User: I have a two-chain antibody fragment (heavy and light variable domains) aimed at a response regulator receiver protein from Chthoniobacter. I'd like to go through some mutants one by one, each built on the best design so far, which I'll call the template.
Target sequence: MHGLKIAVVDDDDLIREVICETVRQSLAGAIVADYVSARQVFHEVETGTVDLLITNCHMPDMDGPTLVRSLRKQKHALPIIMISGSDDARRLGEEAGIDRFVAKHLIHPDLEDSLHALLEKPRAVAH
Starting antibody: VH: QVQLQQPGAELVRPGASVKLSCKASGYKASVGVNNWFKQRPDQGLEWIGRILIYIDKTHYNQKFKDKAILTVDRSSSTAYMQLSSLTSEDSAVYYCTRIVFIKGSDHYMTYWGQGTSVTVSS VL: DVVMTQTPLSLPVSLGDQASISCRSSQTLLYDNGNMNFHWYLQKPGQSPKLLIYKVSTRASGVPDRFSGSGSGTDFTLKISRVEAEDLGVYFCSQTSHPVRTFGGGTKLEIK

The predicted pose of the binder on its target:
Amino acid sequence: MHGLKIAVVDDDDLIREVICETVRQSLAGAIVADYVSARQVFHEVETGTVDLLITNCHMPDMDGPTLVRSLRKQKHALPIIMISGSDDARRLGEEAGIDRFVAKHLIHPDLEDSLHALLEKPRAVAH
Amino acid sequence: QVQLQQPGAELVRPGASVKLSCKASGYKASVGVNNWFKQRPDQGLEWIGRILIYIDKTHYNQKFKDKAILTVDRSSSTAYMQLSSLTSEDSAVYYCTRIVFIKGSDHYMTYWGQGTSVTVSS
Amino acid sequence: DVVMTQTPLSLPVSLGDQASISCRSSQTLLYDNGNMNFHWYLQKPGQSPKLLIYKVSTRASGVPDRFSGSGSGTDFTLKISRVEAEDLGVYFCSQTSHPVRTFGGGTKLEIK
């Protein structure tokens, strides 16, 4: 059984590192793949290899809500967490079809809690 | 408001080590990043590295990987940088910074300490 | 490492003049998504650096609109439309698009 693949997209290198390391600490054995652009991650989700997406809201070129709407229009049901500090981001994300919103100033503990809530069943086999 | 307190000056001998402190106050506990910088009058600012506060994950400029060790004490909200094997090239002002995420903004805020002047002299 | 080169090293001005400072990076700072993590700082005498402009053109909180930033790829410019006494000090460019954060050598803005 391979580990969960978590995709993280944020155009800021430092913010993306904080998110990725928080995921790695929270989900032992997860494969964390990071991206600077929404277009890159859109193609990765299309292959069906991504188990959970974490996205920013406001990004150059393609923003998070547009990414989420595009994935949902293509019938991708994967869990999506939006992480943003913007006042309008919760509304924009929820309208686009995210499963959870996390405020950037509350990544700890809200990101960890959201990961566990959305990945409700461990992949461990009963022993 | 976030404030970072650093000692004003340290005088040390060549070959010794020094541990510089950076105490943060005026914020609630959250995910954050402390960066450290070296400033010499003739060479501008250099990034030494960063430490992710809750995770204790470090990332160093390769130039400083054998010179600096970054740690944090969460209970006192204090970040530390230990500099080892000091030479005259280590005489500089050392700044710490704290990056925090602010409610209502998609960009982080960076707060600077006042700097610690390290002088390496026999 | 990305080398950041500022010109001029010293910029003497009269109060009320326009000032222009250039910064060039040795590698492109442009991401595929059009974002550039390029910033300007001002360091006044005896003080730590303060963020002035981030992501090329966005003024930090409390920065007057006489400051403007522009540029793309490798070439960036800071302009001050009317220099005031409080604007004097050393200006640094910086990049955070690459793993090792780097700074320009500084431009001293001073009165003639």
């Amino acid at each position: 059984m391979h580990g969960l693949k978590i995709a993280v997209v944020d155009d800021d290198d430092l913010i993306r590192e904080v998110i990725c390391e928080t995921v790695r600490q929270s989900l032992a054995g997860a494969i964390v793949a990071d991206y600077v652009s929404a277009r890159q991650v859109f193609h990765e989700v299309e292959t069906g290899t991504v188990d959970l997406l974490i996205t920013n809201c406001h990004m150059p070129d393609m923003d998070g809500p547009t990414l989420v709407r595009s994935l949902r229009k293509q019938k991708h049901a994967l869990p999506i967490i939006m992480i943003s500090g913007s006042d309008d981001a919760r509304r924009l994300g929820e309208e686009a079809g995210i499963d959870r919103f996390v405020a950037k100033h509350l990544i700890h503990p809200d990101l960890e809690d959201s990961l566990h809530a959305l990945l409700e069943k461990p992949r461990a086999v009963a022993h | 408001q976030v404030q970072l307190q650093q000692p004003g000056a340290e005088l040390v001998r060549p070959g010794a080590s020094v541990k510089l402190s950076c105490k943060a106050s005026g914020y609630k506990a959250s995910v954050g990043v402390n960066n450290w910088f070296k400033q010499r009058p003739d060479q501008g600012l250099e990034w030494i590295g960063r430490i992710l506060i809750y995770i204790d994950k470090t990332h160093y400029n390769q130039k400083f990987k054998d010179k600096a060790i970054l740690t944090v004490d969460r209970s006192s909200s204090t970040a530390y940088m230990q500099l080892s094997s000091l030479t005259s090239e280590d005489s500089a002002v050392y700044y710490c910074t704290r990056i925090v995420f602010i409610k209502g903004s998609d960009h982080y805020m960076t707060y600077w300490g006042q700097g610690t002047s390290v002088t390496v002299s026999s | 490492d990305v080398v950041m080169t500022q010109t001029p090293l010293s910029l003497p001005v009269s109060l009320g003049d326009q000032a222009s400072i250039s910064c060039r990076s040795s590698q492109t700072l442009l991401y595929d998504n059009g974002n550039m993590n390029f910033h300007w700082y001002l360091q006044k005498p005896g003080q730590s650096p303060k963020l002035l402009i981030y992501k090329v053109s966005t003024r930090a909180s409390g920065v007057p609109d006489r400051f403007s930033g522009s540029g793309s790829g490798t070439d960036f410019t800071l302009k001050i439309s009317r220099v005031e006494a409080e604007d004097l000090g050393v200006y640094f460019c910086s990049q955070t698009s690459h793993p090792v954060r780097t700074f320009g050598g500084g431009t001293k803005l001073e009165i003639k």
How does the starting design sit?

Expert: Everything here, structures and binding effects alike, is a model's prediction, and experiments could disagree. Residues are numbered sequentially along each chain.

In the model, the heavy chain covers a helix and two nearby loops. Heavy Ile99 and Tyr108 rest on target Leu14, heavy Arg50 forms a salt bridge with target Glu17, and heavy Leu52 lies along Glu17, Val18 and Glu21. Heavy Phe101 sits among target Ile15, Lys104 and His105, while heavy Asp106 pairs with Lys104 and hydrogen-bonds to Ser84. The light chain faces an acidic corner: its Tyr31 and Asn35 hydrogen-bond to target Asp13 and Asp11, and its Lys55 forms a salt bridge with Asp11.

User: If the binder carried light D32G and light H98N, would its binding to the target get stronger?

Expert: Yes, it is predicted to get stronger, so both mutations join the template. Neither old side chain did much: light Asp32 grazed target Gln40 and light His98 grazed Asp13. Gly32 and Asn98 make no lasting contact, and light Asn35 even loses its hydrogen bond to Asp11. One possible reason is that removing Asp32 takes a negative charge away from an acidic part of the target. The two changes came together, so their shares are unknown.

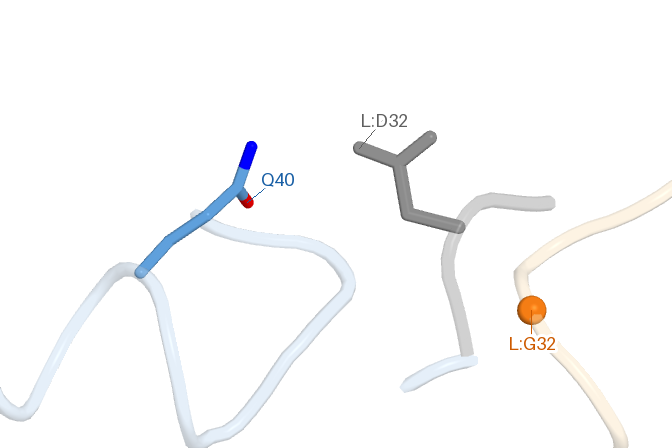
Light D32G, with the old side chain in gray, the new residue in orange and target Gln40 in blue. In every panel, a dashed line is a polar contact in that particular model; the description keeps to bonds found in a majority of the models.

User: Do heavy V31R and heavy L52Y together strengthen or weaken the complex?

Expert: They weaken it, by a large predicted margin, so the template stays as it was. Val31 packed against target Ile107 and His108; Arg31 instead hydrogen-bonds to the backbone of His108. Leu52 lay on Val18 and Glu21; Tyr52 keeps both, adds Glu17 and hydrogen-bonds to it. On paper that looks like a gain, so the contacts don't explain the drop. Perhaps larger, more polar groups suit these snug spots poorly, but the pair can't be separated.

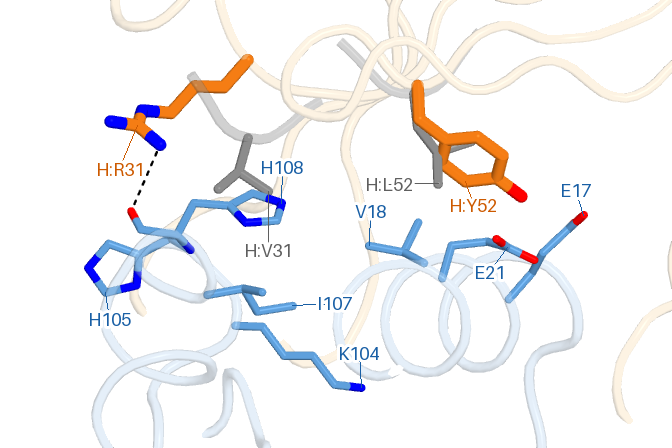
Heavy V31R and L52Y, shown with target Glu17, Val18, Glu21, Lys104, His105, Ile107 and His108.

User: Claim: the mutant with heavy Y108T and light G34E is a better binder than the template. Agree or disagree?

Expert: Disagree; it is predicted to bind worse, and the template is unchanged. Heavy Tyr108 spans target Leu14 and Ile15, whereas Thr108 reaches only Ile15. Light residue 34 has no steady target contact as either Gly or Glu. The smaller, non-aromatic Thr probably covers less of the greasy surface, though the added negative charge of Glu34 could also contribute.

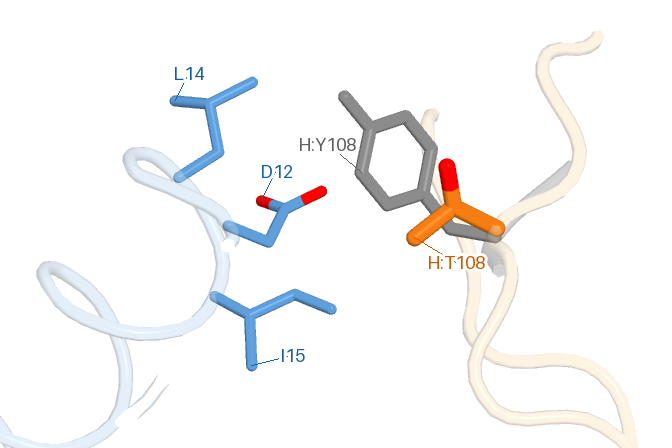
Heavy Y108T beside target Asp12, Leu14 and Ile15.

User: Estimate whether heavy D106S improves, impairs or maintains binding.

Expert: It likely impairs binding, so the template stays. This mutation is alone, so the predicted loss belongs to it. Asp106 hydrogen-bonds to target Ser84 and to the backbone of Gly85, and forms a salt bridge with Lys104. Ser106 merely packs against Ser86, and the neighboring heavy Ser105 loses its backbone pairing with Gly85. New contacts from heavy Ile55 to Gln25 and heavy Lys57 to Glu21 don't make up for it. The likely reason is the loss of a negative charge near a lysine.

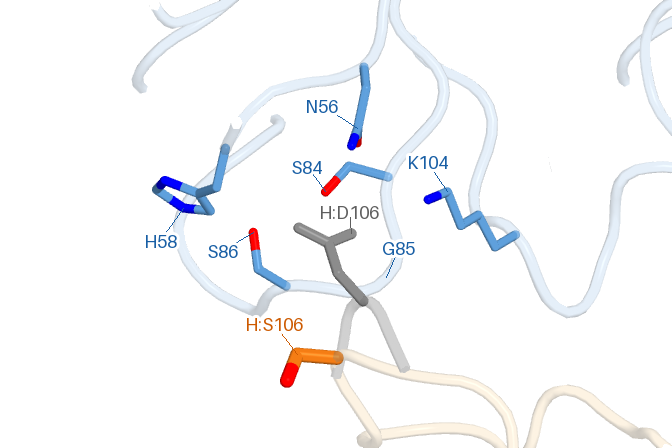
Heavy D106S with target Asn56, His58, Ser84, Gly85, Ser86 and Lys104.

User: Would light S97N be a step backward for this binder?

Expert: No, more like standing still: predicted binding is about the same, and the template keeps Ser97. Both Ser97 and Asn97 only brush target Asp13. Swapping one small polar side chain for another at the edge of the interface plausibly changes little.

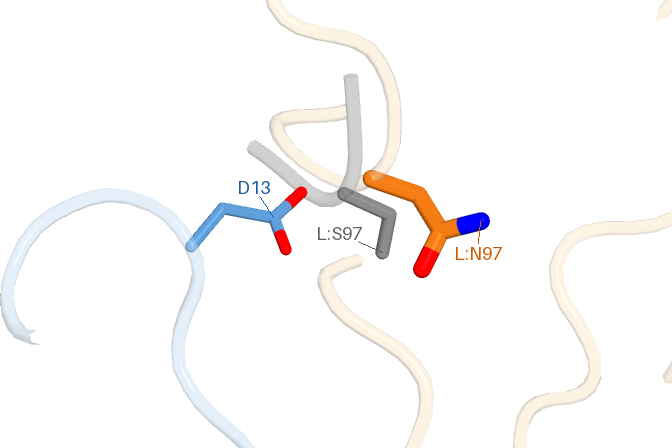
Light S97N near target Asp13.

User: If the binder carried light N37T, would its binding get stronger?

Expert: No, it is predicted to stay about the same, so Asn37 remains in the template. Asn37 lightly touches target Asp11 and Asp13; Thr37 lightly touches Asp13 alone. With so little contact to begin with, there is probably little to lose.

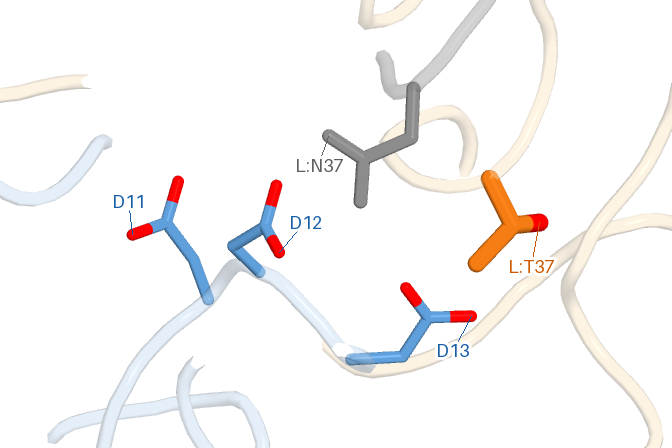
Light N37T near target Asp11, Asp12 and Asp13.

User: Do heavy G104T and light N37H strengthen or weaken the complex?

Expert: They weaken it, according to the prediction, and neither is kept. The light chain actually gains contacts: His37 hydrogen-bonds to the backbone of target Asp11, and light Asn35 hydrogen-bonds to Asp11 as well. Heavy residue 104 lightly touches Gly85 and Asp87 as Gly or Thr. Nothing in these contacts accounts for the loss. Thr104 may be the problem, since a side chain is added where the loop runs close to the target, but that remains a suspicion.

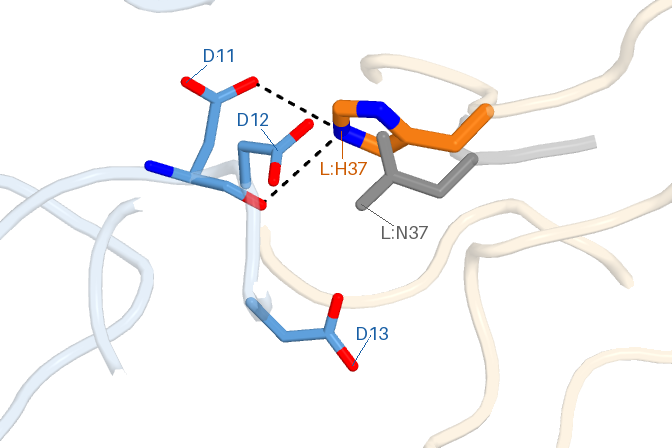
Light N37H with target Asp11, Asp12 and Asp13.

User: Claim: the mutant with light Y31L and light G34S is a better binder than the template. Agree or disagree?

Expert: Disagree; it's predicted to be about equal, so the template keeps Tyr31 and Gly34. Both Tyr31 and Leu31 pack on target Val36, and Ser34 adds only a faint touch on Asp11 and Pro60. Leu is also hydrophobic, which may be why that packing survives.

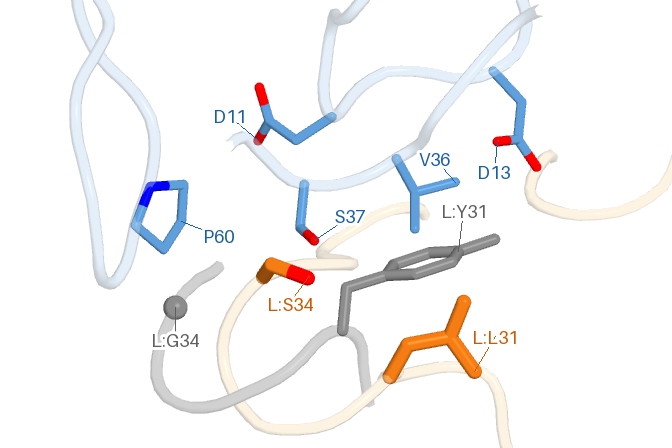
Light Y31L and G34S with target Asp11, Asp13, Val36, Ser37 and Pro60.

User: Estimate whether heavy L52I with light N35T improves, impairs or maintains binding.

Expert: The pair likely improves binding, and both mutations enter the template. Heavy Ile52 packs on target Val18 and Glu21 just as Leu52 did. Light Asn35 only grazed Pro60, while Thr35 packs on Asp11, and light Tyr31 now also packs on Asp13. Heavy Val33 loses its contact with Leu14. The better light-chain packing may help, but the prediction doesn't say which mutation matters more.

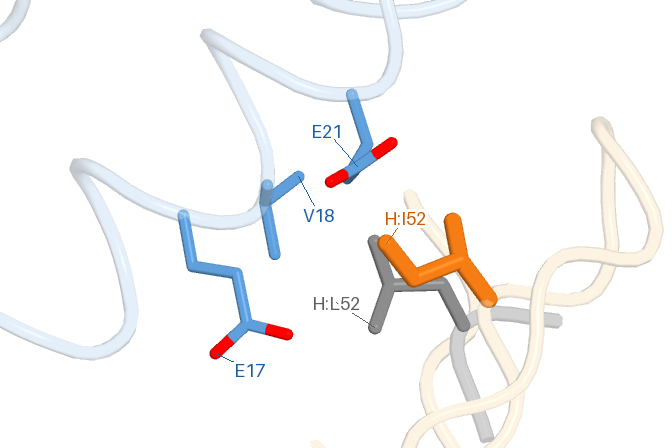
Heavy L52I with target Glu17, Val18 and Glu21.

User: Would heavy Y108P with light Y31T be a step backward?

Expert: Yes, predicted binding worsens, and the template stands. Heavy Tyr108 packs on target Leu14 and Ile15; Pro108 holds neither steadily. Light Tyr31 hydrogen-bonds to Asp13 and packs on Asp13 and Val36; Thr31 has no steady contact. Other contacts go too, including the backbone pairing of heavy Gly104 with Gly85 and light Thr35's packing on Asp11. Losing two large aromatic side chains at once is a reasonable explanation, with the blame unassigned.

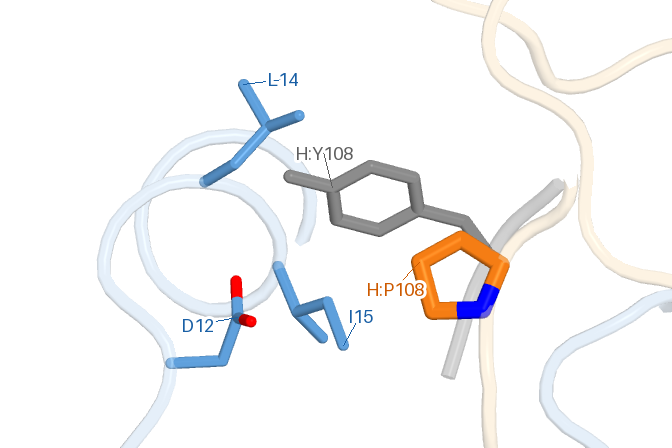
Heavy Y108P with target Asp12, Leu14 and Ile15.

User: If the binder carried heavy V33L and heavy Y108A, would its binding get stronger?

Expert: No, it is predicted to weaken greatly instead, so neither is kept. Leu33 packs on target Val18, which Val33 barely met. Ala108 still reaches Ile15 but gives up Leu14. On the light chain, Tyr31 stops packing on Asp13 and Lys55 loses a salt bridge with Asp12. Ala's small size probably leaves a gap where Tyr108 was, though V33L may share responsibility.

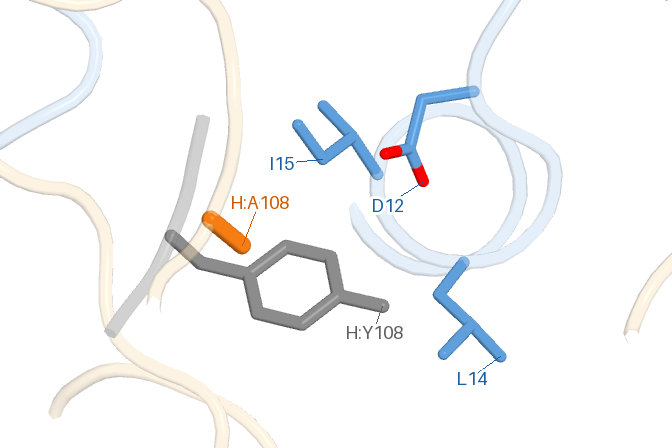
Heavy Y108A with target Asp12, Leu14 and Ile15.

User: Do heavy Y54I and heavy F101S strengthen or weaken the complex?

Expert: They weaken it, with a large predicted drop, and the template is unchanged. Tyr54 packs on target His108, and Phe101 on Ile15, Lys104 and His105. The model can't place either replacement reliably, so their new contacts are unknown. Trading Phe101's broad ring for a small polar Ser is a plausible cause, but Y54I can't be cleared.

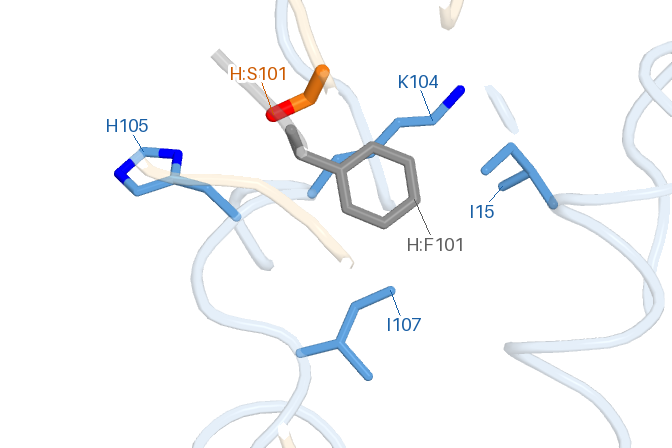
Heavy F101S with target Ile15, Lys104, His105 and Ile107.

User: Claim: the heavy D106E mutant is a better binder than the template. Agree or disagree?

Expert: Disagree; it's predicted to be about equal, and Asp106 stays. Glu106 loses the hydrogen bonds to target Ser84 and Gly85 and the salt bridge with Lys104, packing on His58 and Ser86 instead. That resembles the losses with D106S, yet here the prediction holds steady. Glu does keep the negative charge near Lys104, which may be what counts.

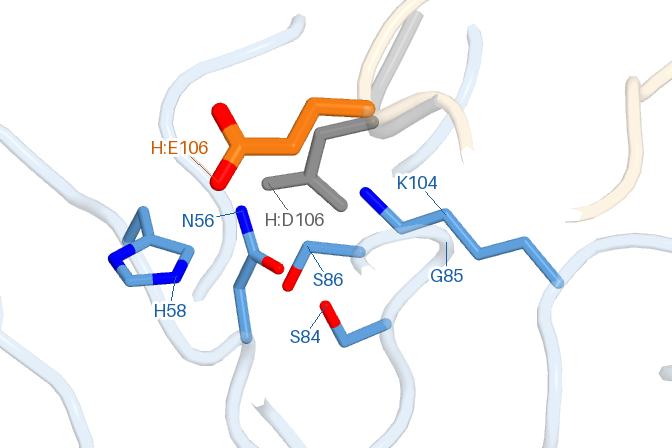
Heavy D106E with target Asn56, His58, Ser84, Gly85, Ser86 and Lys104.

User: Estimate whether heavy Y54H improves, impairs or maintains binding.

Expert: It likely improves binding, and His54 becomes part of the template. As a lone mutation, it owns the predicted gain. His54 still packs on target His108, as Tyr54 did, and adds a hydrogen bond to Thr22. Nearby, heavy Asp106 trades its salt bridge with Lys104 and its bond to the Gly85 backbone for a hydrogen bond to Ser86. A smaller aromatic ring that can also hydrogen-bond seems to fit here.

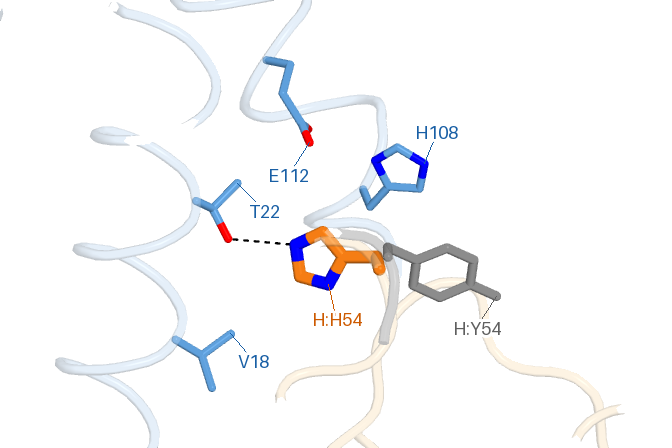
Heavy Y54H with target Val18, Thr22, His108 and Glu112.

User: Would heavy I55Y be a step backward?

Expert: Yes, predicted binding worsens, and Ile55 stays. Ile55 packs on target Glu21 and Gln25. Tyr55 packs on Thr22 and Gln25 and gains a hydrogen bond to Glu112, but its neighbors pay: heavy Ile52 loses Val18 and heavy His54 loses its hydrogen bond to Thr22. The bulkier ring probably disturbs an arrangement that was already working.

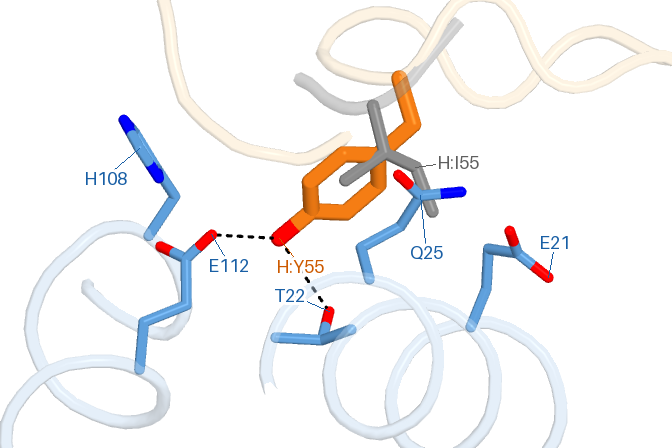
Heavy I55Y with target Glu21, Thr22, Gln25, His108 and Glu112.

User: If the binder carried heavy I99R and light Y31M, would its binding get stronger?

Expert: No, it is predicted to weaken severely instead, and the template is unchanged. Arg99 still packs on target Leu14, as Ile99 did. Light Met31 only skims Asp13 and Val36, without Tyr31's hydrogen bond to Asp13. Heavy Gly104 also loses its backbone pairing with Gly85. Placing a charged side chain against a leucine is a likely cost, but the two mutations aren't separated.

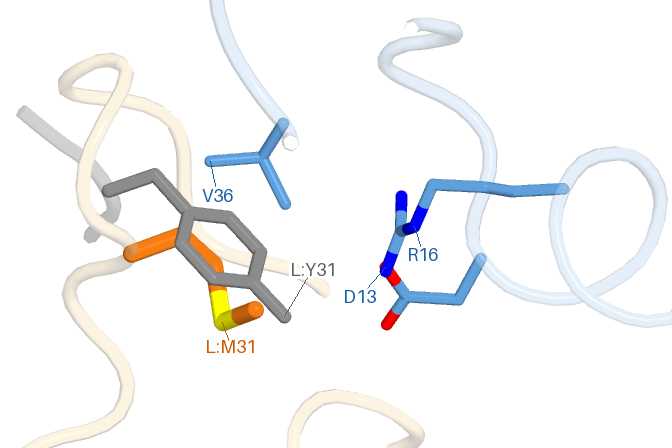
Light Y31M with target Asp13, Arg16 and Val36.

User: Do heavy F101Q and light Y31R strengthen or weaken the complex?

Expert: They weaken it, again by a large predicted margin, so neither is adopted. Gln101 keeps target Lys104 and His105 but drops Ile15. Light Arg31 swaps Tyr31's contacts for a salt bridge with Asp13, while sitting close to the like-charged Arg16. Replacing a hydrophobic ring with a polar chain beside Ile15 probably hurts, and the Arg pair may add to it.

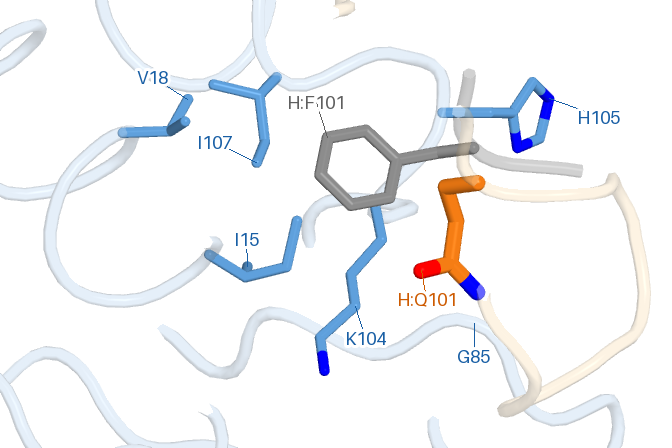
Heavy F101Q with target Ile15, Val18, Gly85, Lys104, His105 and Ile107.

User: Where does that leave the template?

Expert: The best design is the Y54H mutant, carrying heavy L52I and Y54H with light D32G, N35T and H98N. It is predicted to bind far better than the starting antibody, through a confidently modelled interface.
Final antibody: VH: QVQLQQPGAELVRPGASVKLSCKASGYKASVGVNNWFKQRPDQGLEWIGRIIIHIDKTHYNQKFKDKAILTVDRSSSTAYMQLSSLTSEDSAVYYCTRIVFIKGSDHYMTYWGQGTSVTVSS VL: DVVMTQTPLSLPVSLGDQASISCRSSQTLLYGNGTMNFHWYLQKPGQSPKLLIYKVSTRASGVPDRFSGSGSGTDFTLKISRVEAEDLGVYFCSQTSNPVRTFGGGTKLEIK

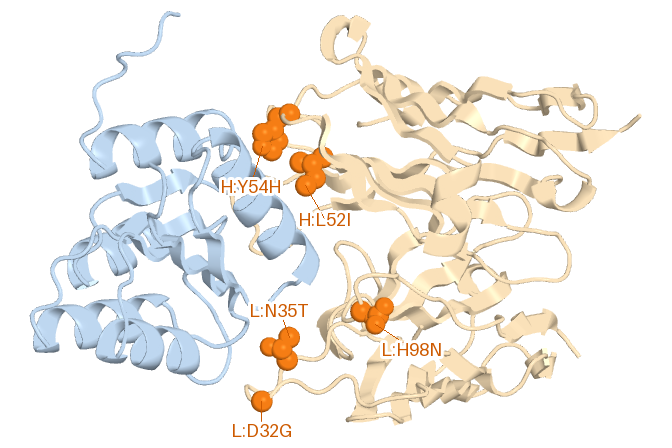
The whole final complex, target in pale blue and binder in pale orange, with side chains that differ from the start as orange spheres.

User: So what does this target want from a binder?

Expert: The predictions favor a hydrophobic heavy-chain center flanked by a few well-chosen polar contacts.

At heavy 108, keep Tyr over target Leu14 and Ile15: Thr, Pro and Ala all appear in weaker mutants, though always with a partner mutation. At heavy 101, keep Phe beside Ile15, Lys104 and His105; Ser and Gln both coincide with large losses, also in pairs. Heavy 99 looks best as Ile against Leu14, since Arg fared badly in its pair.

Along the helix, heavy 52 suits a compact aliphatic residue facing Val18 and Glu21, and heavy 55 favors Ile over Tyr. Heavy 54 favors His, which reaches both Thr22 and His108. Heavy 106 should stay acidic near Lys104: Asp and Glu score alike, while Ser is worse. Heavy Arg50, paired with Glu17, was never varied and is sensible to keep.

On the light chain, Tyr31 is a sound choice by Asp13 and Val36. Leu is tolerated alongside G34S, but Thr, Met and Arg occur only in weaker pairs. Lys55 suits the acidic Asp11 and Asp12, though it too is untested. Light 37 and 97 accept small polar changes with little effect.

What to avoid is charge or bulk pushed into the snug hydrophobic spots, small replacements for the large aromatics, and, more tentatively, extra negative charge near the target's aspartates or a side chain at heavy Gly104. A new hydrogen bond alone is no guarantee: several weaker mutants gained one.